# Shaping a nanobody against a RelE/ParE family toxin

The target, a type II toxin-antitoxin system RelE/ParE family toxin from Xanthomonadaceae: MKPARWRPLALRDVDEAAAWYGAEGGLALELAFTKALESAVTTLMRNPAAGSSRHAVVLKLPQIRVWPLKRFPYLLFYNERATDIVIWRVLHMQRDIPAWMSAHP

The starting binder, a 118-residue nanobody: QVQLVESGGGLVQPGGSLRLSCAASGFTTFLYKNIWVRQAPGKGPEWIAYIIFLEVKYRDDSTKGRFTISRDNAKNTLYLQMTSLKPEDTALYYCARSRVSGDEIEYRGPGTQVTVSS

Backbone model:
């Protein structure tokens, strides 16, 4: 099991998502997002190779893998290192990924 | 409504142990940076440890190895286990919340007093 380390933008992504779901559906929706995020991170800590590498070429980030959050339209972008995993971003599929893709053509 | 309520403080002799609790309500502790802070009389606040998601960080100084932060997600409660207590650990201990991407304290509890004295 490899520990997860978080890049600053990934932390900001989570703050933004939590704020949005808290405003939309209060504590219950915020908690549901929390459980989805925790489940995703725990799965990747146990199995770092589980994520898809199909985005690596387009992003010009050859080590990047992507894992979806259950029941939420978010993708977790990460890479595996020798002793840990590094979480790069937590992005909304329809809203944030198109913008990020434009910044990383 | 966001609330943080500490408990478990008290008077203890040098070398003793205490476990502080911070019961959180109105938010999910996992999505935030949760911090233990102490403030001795006449001194500025001193952060001790914090937890972000599944990572724990400690201030690497006089509390090193003696204090342990933990979280019980089912109870939405933060803990600080203190051992080998010294008179200089005498302070008001409180928990605080900030955004995981920020350093600004958004909310804090009223604190619980820890007094280490013969």

The site was mostly helical, with a strand around W6 at its edge. The toxin offered hydrophobic surface at W6, L11, V14 and M45, and acidic groups at D15, E30 and E38. The nanobody's CDR1 lay along target E30 to E38, CDR2 covered the hydrophobic patch, and CDR3 met target L11, R12 and D15. Numbering is sequential along each chain, not an antibody scheme. All structures and outcomes here are a model's predictions, plausible but untested by experiment.

## Variant 1: K57→E and V100→A

In the starting binder, K57 in CDR2 had no stable contact, while V100 in CDR3 rested on target L11 and hydrogen-bonded to D15 through its backbone. The predicted binding outlook for the pair was positive, and this variant became the current lead. A100 kept valine's contacts and E57 made none, so the interface did not explain the gain or which swap supplied it.

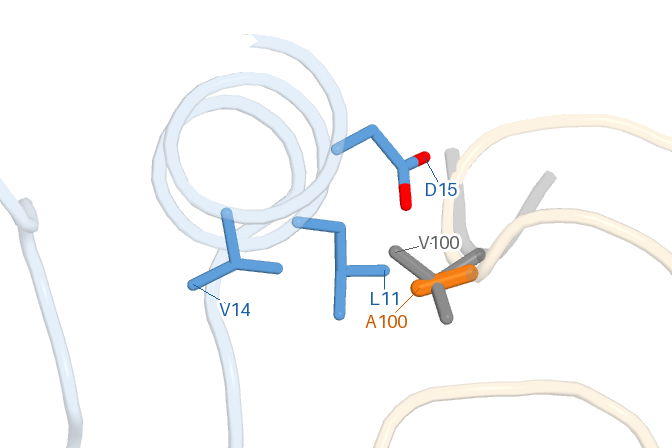
V100→A beside target L11, V14 and D15, with the old side chain gray, the new one orange and target residues blue. Only one of the repeated predictions is pictured each time, with dashes for its possible hydrogen bonds; the text counts only contacts that most of the models share.

## Variant 2: E55→R and S101→R

E55 in CDR2 grazed target A4. S101 in CDR3 sat against target L11 and R12, bonding to D15 through backbone and side chain. The swaps seemed to diminish predicted affinity sharply and were dropped. No reliable pose emerged. Arginine may have been too bulky for the serine's niche, though neither swap was tested alone.

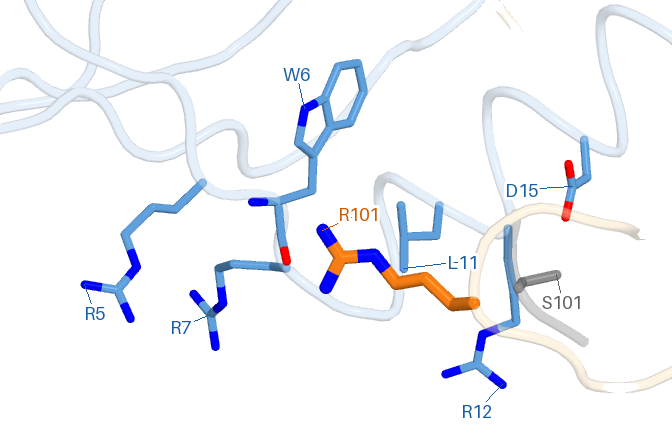
S101→R, laid onto the earlier pose, near target L11, R12 and D15.

## Variant 3: T28→N

T28 in CDR1 touched target L31 and T34 and hydrogen-bonded to E38. With asparagine there, the binder was predicted to bind more strongly, and the swap was kept. N28 retained target T34 and the E38 bond but left target L31, while the binder's own L31 lost target L37. These contacts offered no clear reason for the improvement.

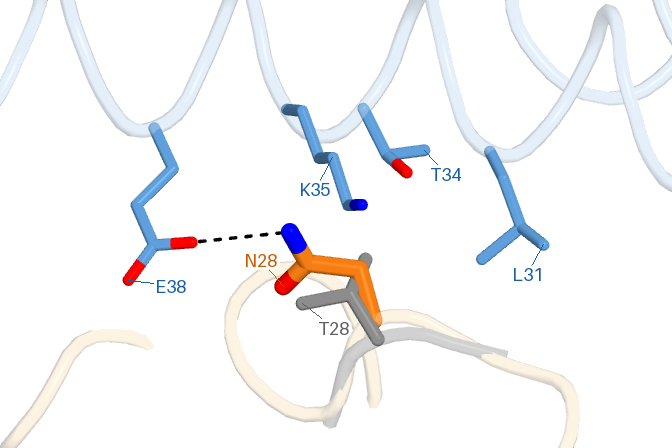
T28→N with target L31, T34, K35 and E38.

## Variant 4: N28→D and F30→Q

Binder N28 met target T34 and E38, and its CDR1 neighbour F30 lay against target E38 and V41. The computed outlook was strongly negative, so the current lead stood. The model could not place this variant with confidence. Aspartate might have been repelled by target E38, and glutamine gave up an aromatic packing surface; either could have mattered.

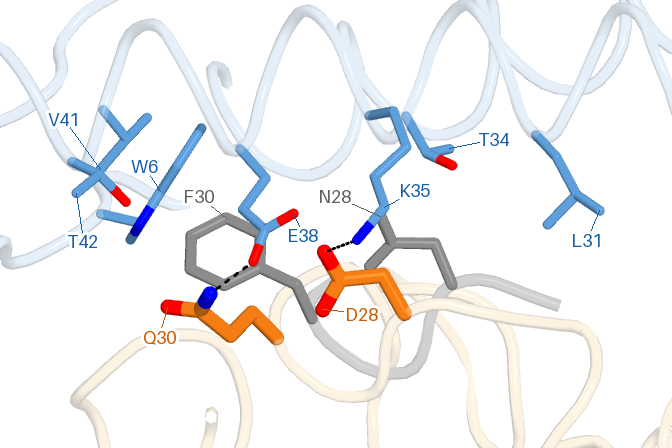
N28→D and F30→Q near target T34, E38 and V41.

## Variant 5: Y32→R and F53→Y

Y32 in CDR1 hydrogen-bonded to target E30, and F53 in CDR2 nestled against target W6 and L11. Together the swaps appeared to cut modelled affinity greatly, and neither was kept. R32 formed a salt bridge with target E30, while Y53 touched A4 and W6 but not L11. Among other shifts, binder S101 also lost target L11. Uncovering that leucine may have outweighed the new charge pair, but the blame could not be apportioned.

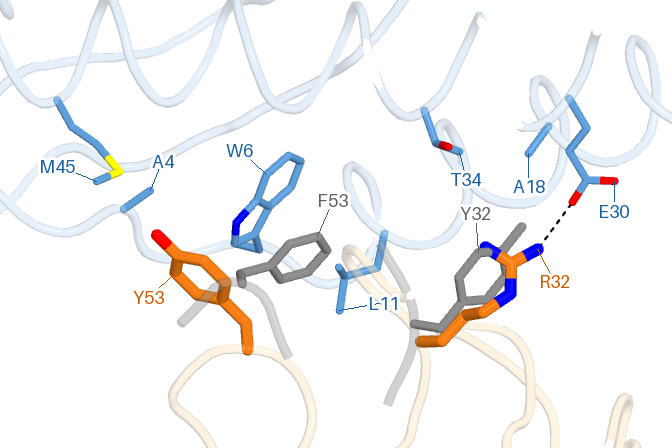
Y32→R and F53→Y with target A4, W6, L11 and E30.

## Variant 6: F53→G

This swap changed only binder F53, whose ring lay on target W6 and L11. With glycine, the nanobody was expected to bind far less strongly, so phenylalanine stayed. G53 made no lasting contact, and extra packing by binder L31 and L54 did not compensate. The patch probably needed a large nonpolar group to shield it from water.

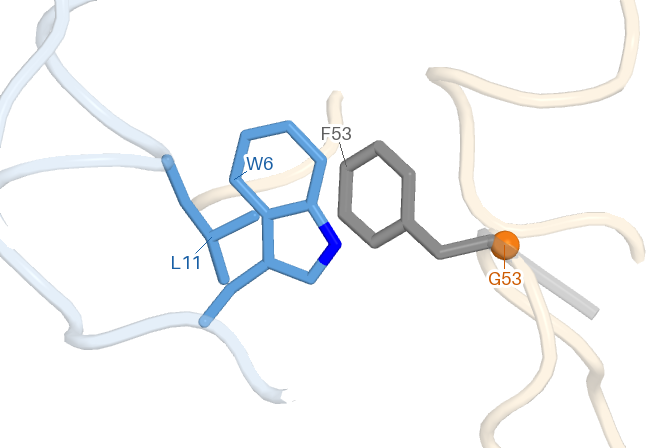
F53→G beside target W6 and L11.

## Variant 7: G26→M

G26 in CDR1 only brushed target L27. The predicted outlook for methionine was neutral, and the current lead was unchanged. M26 did settle against that leucine, but a contact on the rim may have buried too little to pay for ordering a flexible side chain.

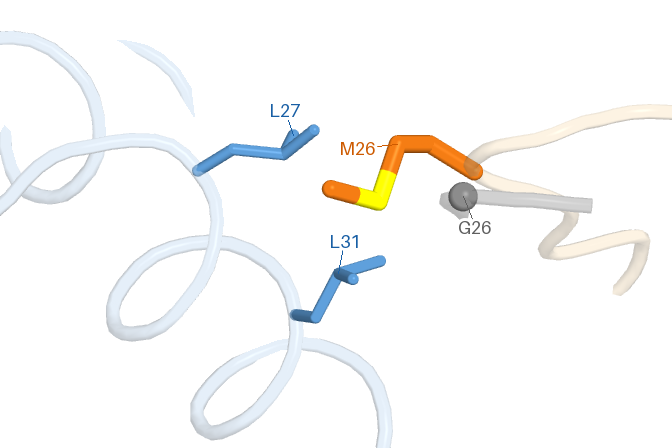
G26→M near target L27 and L31.

## Variant 8: E55→L

Binder E55 lightly touched A4 and R5 on the target's strand. Leucine seemed to lower computed affinity and was discarded. It merely skimmed target A4 and W6, suggesting that a polar group suited to the neighbourhood of R5 had been traded for very little packing.

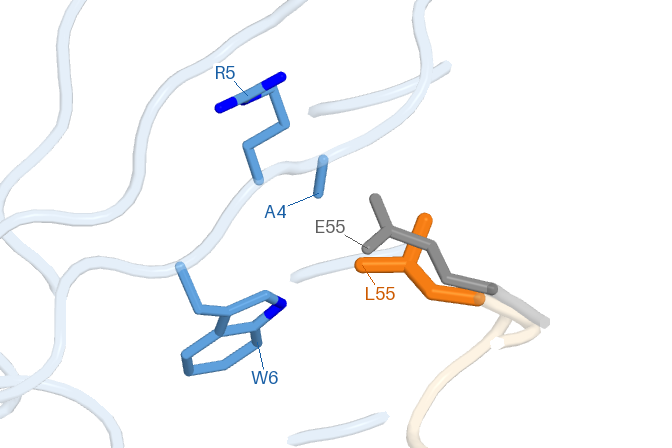
E55→L alongside target A4, R5 and W6.

## Variant 9: A100→N and G102→N

In CDR3, A100 touched target L11 and bonded to D15 through its backbone, while G102 barely reached D15. With asparagine at both, the binder was predicted to bind much more weakly, and the pair was rejected. There was no dependable pose to inspect. Larger side chains may have crowded the loop, or its shape may have required glycine.

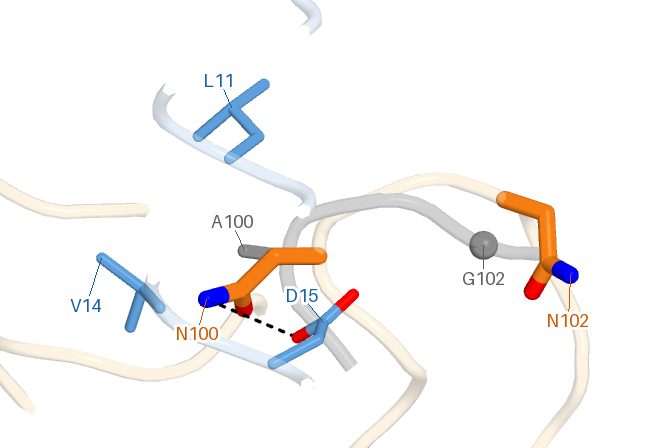
A100→N and G102→N with target L11, V14 and D15.

## Variant 10: N28→K and F30→Y

Binder N28 still contacted target T34 and E38, and F30 covered target E38 and V41. The modelled outlook was very poor, and the current lead stayed. Lysine might have been expected to suit an acidic helix, but no convincing pose formed. Its length or the tyrosine hydroxyl could have interfered; the cause remained unresolved.

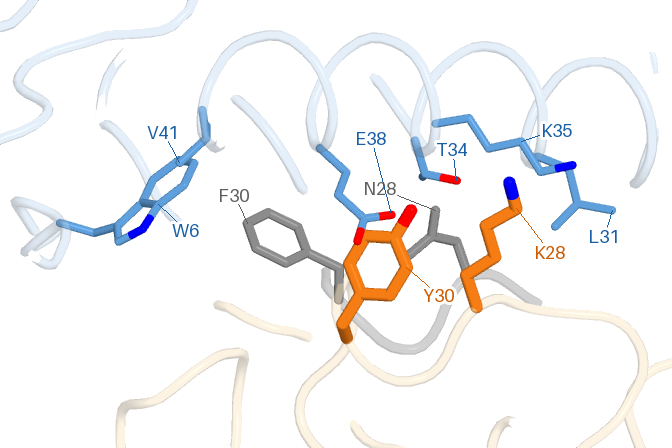
N28→K and F30→Y, laid onto the earlier pose, near target T34, E38 and V41.

## Variant 11: G26→L

Binder G26, in glancing contact with target L27, was next replaced by leucine. This seemed to leave predicted affinity about intact and was not carried forward. L26 leaned on target L27, and binder Y32 picked up target T34. As with methionine, extra packing at this edge apparently counted for little.

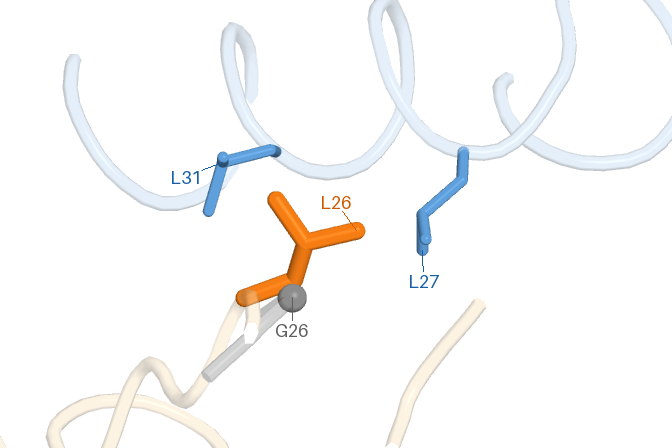
G26→L near target L27 and L31.

## Variant 12: L31→R

The binder's L31, in CDR1, lay against target V14 and T34. Given arginine there, the nanobody was expected to bind more strongly, and it became the current lead. The pose shifted, with R31 stretching over target A18 and A19 and forming a salt bridge to E30. Binder N28 exchanged its bond to target E38 for bonds to E30 and T34 and touched target L31, while binder F30 left target V41. Arginine probably suited this spot because its aliphatic stem could cover the alanines while its tip paired with the acid.

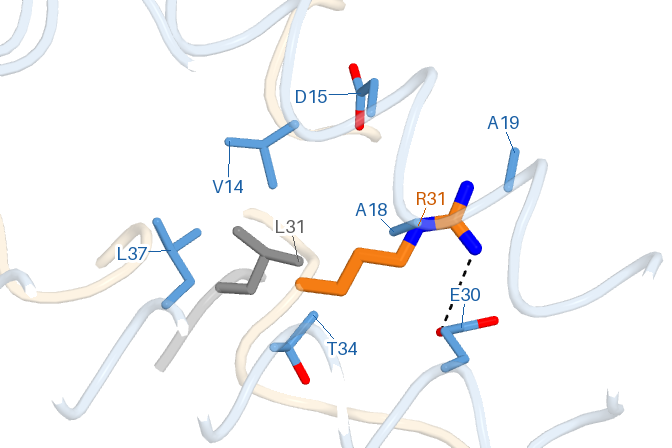
L31→R among target V14, A18, A19, E30 and T34.

## Variant 13: R99→S

R99 in CDR3 formed a salt bridge with target D15. The predicted outlook for serine was strongly negative, and arginine was retained. The variant had no well-defined pose. Short and uncharged, serine presumably could not replace a charge pair that helped hold CDR3 in place.

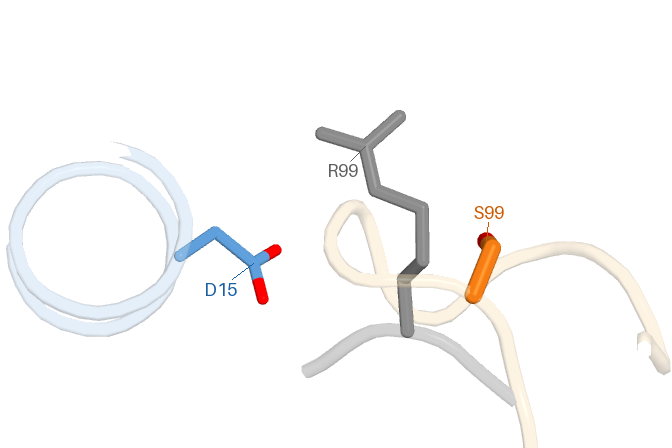
R99→S, laid onto the earlier pose, beside target D15.

## Variant 14: E57→L

E57 in CDR2 had no persistent contact with the toxin. Leucine appeared to reduce modelled affinity and was not adopted. L57 made no stable contact either, although binder N28 lost its bond to target E30. Any effect was probably indirect, and local contacts did not account for it.

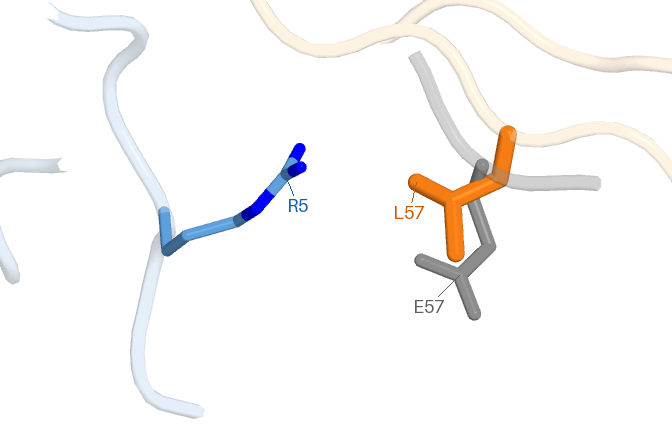
E57→L with target R5.

## Variant 15: F30→M and R31→S

Binder F30 rested on target T34 and E38, and R31 spanned target A18, A19 and E30. With both swapped, binding was predicted to be far weaker, so the current lead held. M30 kept the ring's partners and added target K35, but S31 scarcely touched the toxin. The salt bridge to target E30 vanished, as did binder R99's bridge to D15 and N28's bond to E30. Those polar losses were a likely cause, though methionine could have contributed.

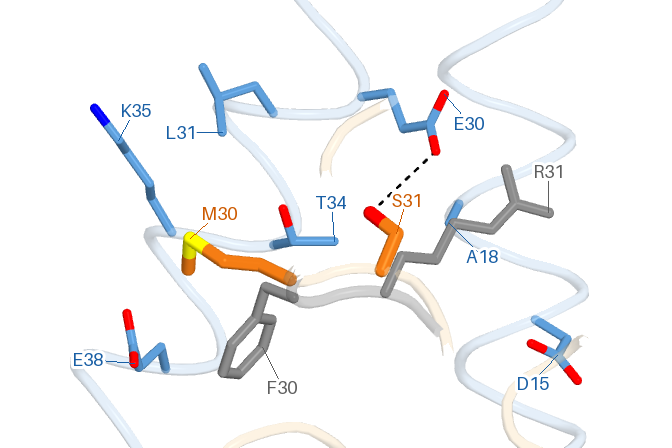
F30→M and R31→S near target A18, E30, T34, K35 and E38.

## Variant 16: T29→F and I52→V

T29 in CDR1 had no steady partner, and I52 in CDR2 just grazed target L11. The computed outlook was positive, and both swaps entered the current lead. V52 now sat against target L11, while F29 still lacked a stable contact. The smaller valine may have let CDR2 seat more closely, but an effect of F29 on loop shape could not be excluded.

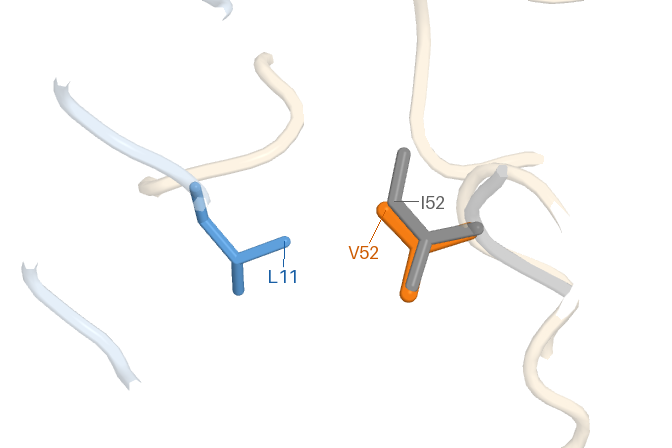
I52→V beside target L11.

## Variant 17: R31→H

Binder R31 still crossed target A18 and A19 and paired with E30. Histidine seemed to diminish predicted affinity severely and was dropped. H31 touched target V14, A18, E30 and T34, with a hydrogen bond to E30 replacing the salt bridge. Some contacts appeared elsewhere, but binder N28 lost its hydrogen bonds and L54 left target E38. A shorter, mostly neutral ring probably could not sustain the arrangement around arginine.

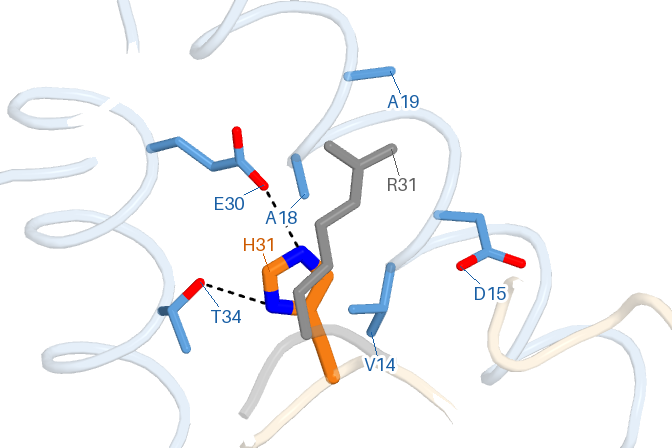
R31→H among target V14, A18, A19, E30 and T34.

## Variant 18: R31→S

Here serine alone replaced binder R31, the partner of target A18, A19 and E30. So edited, the nanobody was expected to bind less strongly, and arginine stayed. The pose shifted: S31 lay on target T34, binder N28 returned to target E38, and F30 gained target W6 and L37. The lost salt bridge again seemed the likely cost, although the contacts did not clearly explain why serine fared less badly than histidine.

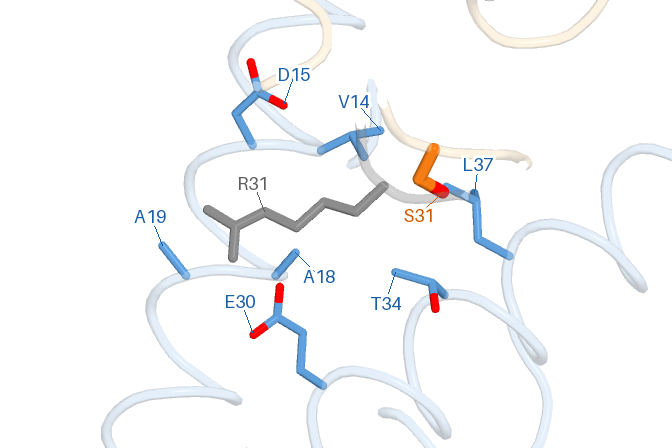
R31→S with target A18, A19, E30, T34 and L37.

## Variant 19: S101→K

Binder S101 was tucked against target L11 and R12 and hydrogen-bonded to D15. The modelled outlook for lysine was strongly negative, and it was rejected. No trustworthy pose was found. Alongside the earlier variant carrying arginine here, this suggested that a small hydroxyl side chain fitted where a long, positive one did not, despite the nearby acid.

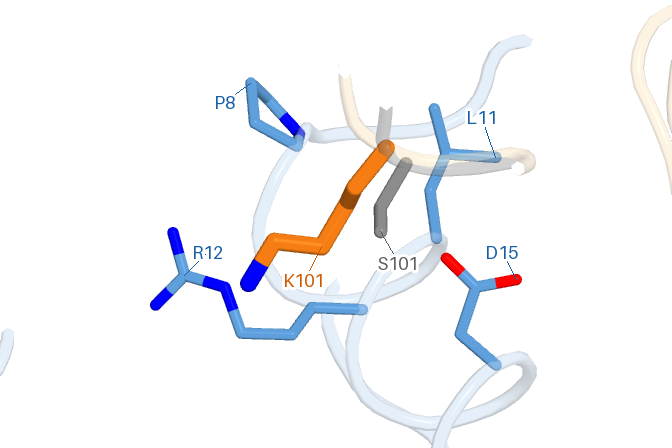
S101→K, laid onto the earlier pose, near target P8, L11, R12 and D15.

## The final design

The best design was variant 16, carrying T28→N, T29→F, L31→R, I52→V, K57→E and V100→A. It was predicted to bind far better than the starting nanobody, with a confidently modelled interface.

Its sequence: QVQLVESGGGLVQPGGSLRLSCAASGFNFFRYKNIWVRQAPGKGPEWIAYIVFLEVEYRDDSTKGRFTISRDNAKNTLYLQMTSLKPEDTALYYCARSRASGDEIEYRGPGTQVTVSS

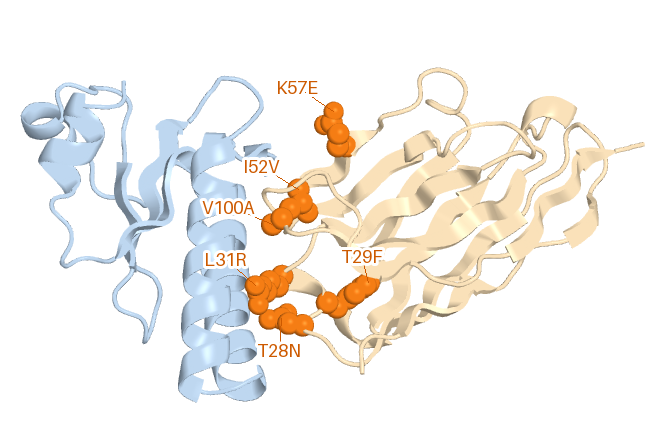
The whole final complex, with the target pale blue, the binder pale orange and side chains that differ from the start as orange spheres.

## What this target wants from a binder

The predictions favored polar anchors on the toxin's acids, with hydrophobic packing alongside. At target E30, they preferred arginine at binder position 31, long enough to cover target A18 and A19, supported by binder N28 bonding to target E30 and T34. Binder F30 lay along the same helix. At target D15, they favored a salt bridge from binder R99 and small residues at positions 100 to 102, with hydrogen bonds from the backbone and the S101 hydroxyl.

In CDR2, the model favored a nonpolar ring at position 53 over target W6, L11 and V14. Beside it, binder V52 met target L11, and L54 covered target E38, V41 and M45. Glutamate was preferred to leucine at binder position 55, where it finally bonded to the backbone of target W6, and also at 57, for less evident reasons.

The predictions argued against shortening binder R31 or R99, stripping the ring from F53, or putting long, basic side chains at 101. Hydrophobic bulk at position 26 brought no clear gain. Positive charge was no general remedy for this acidic surface: it appeared to help only where the side chain had both room and a partner within reach.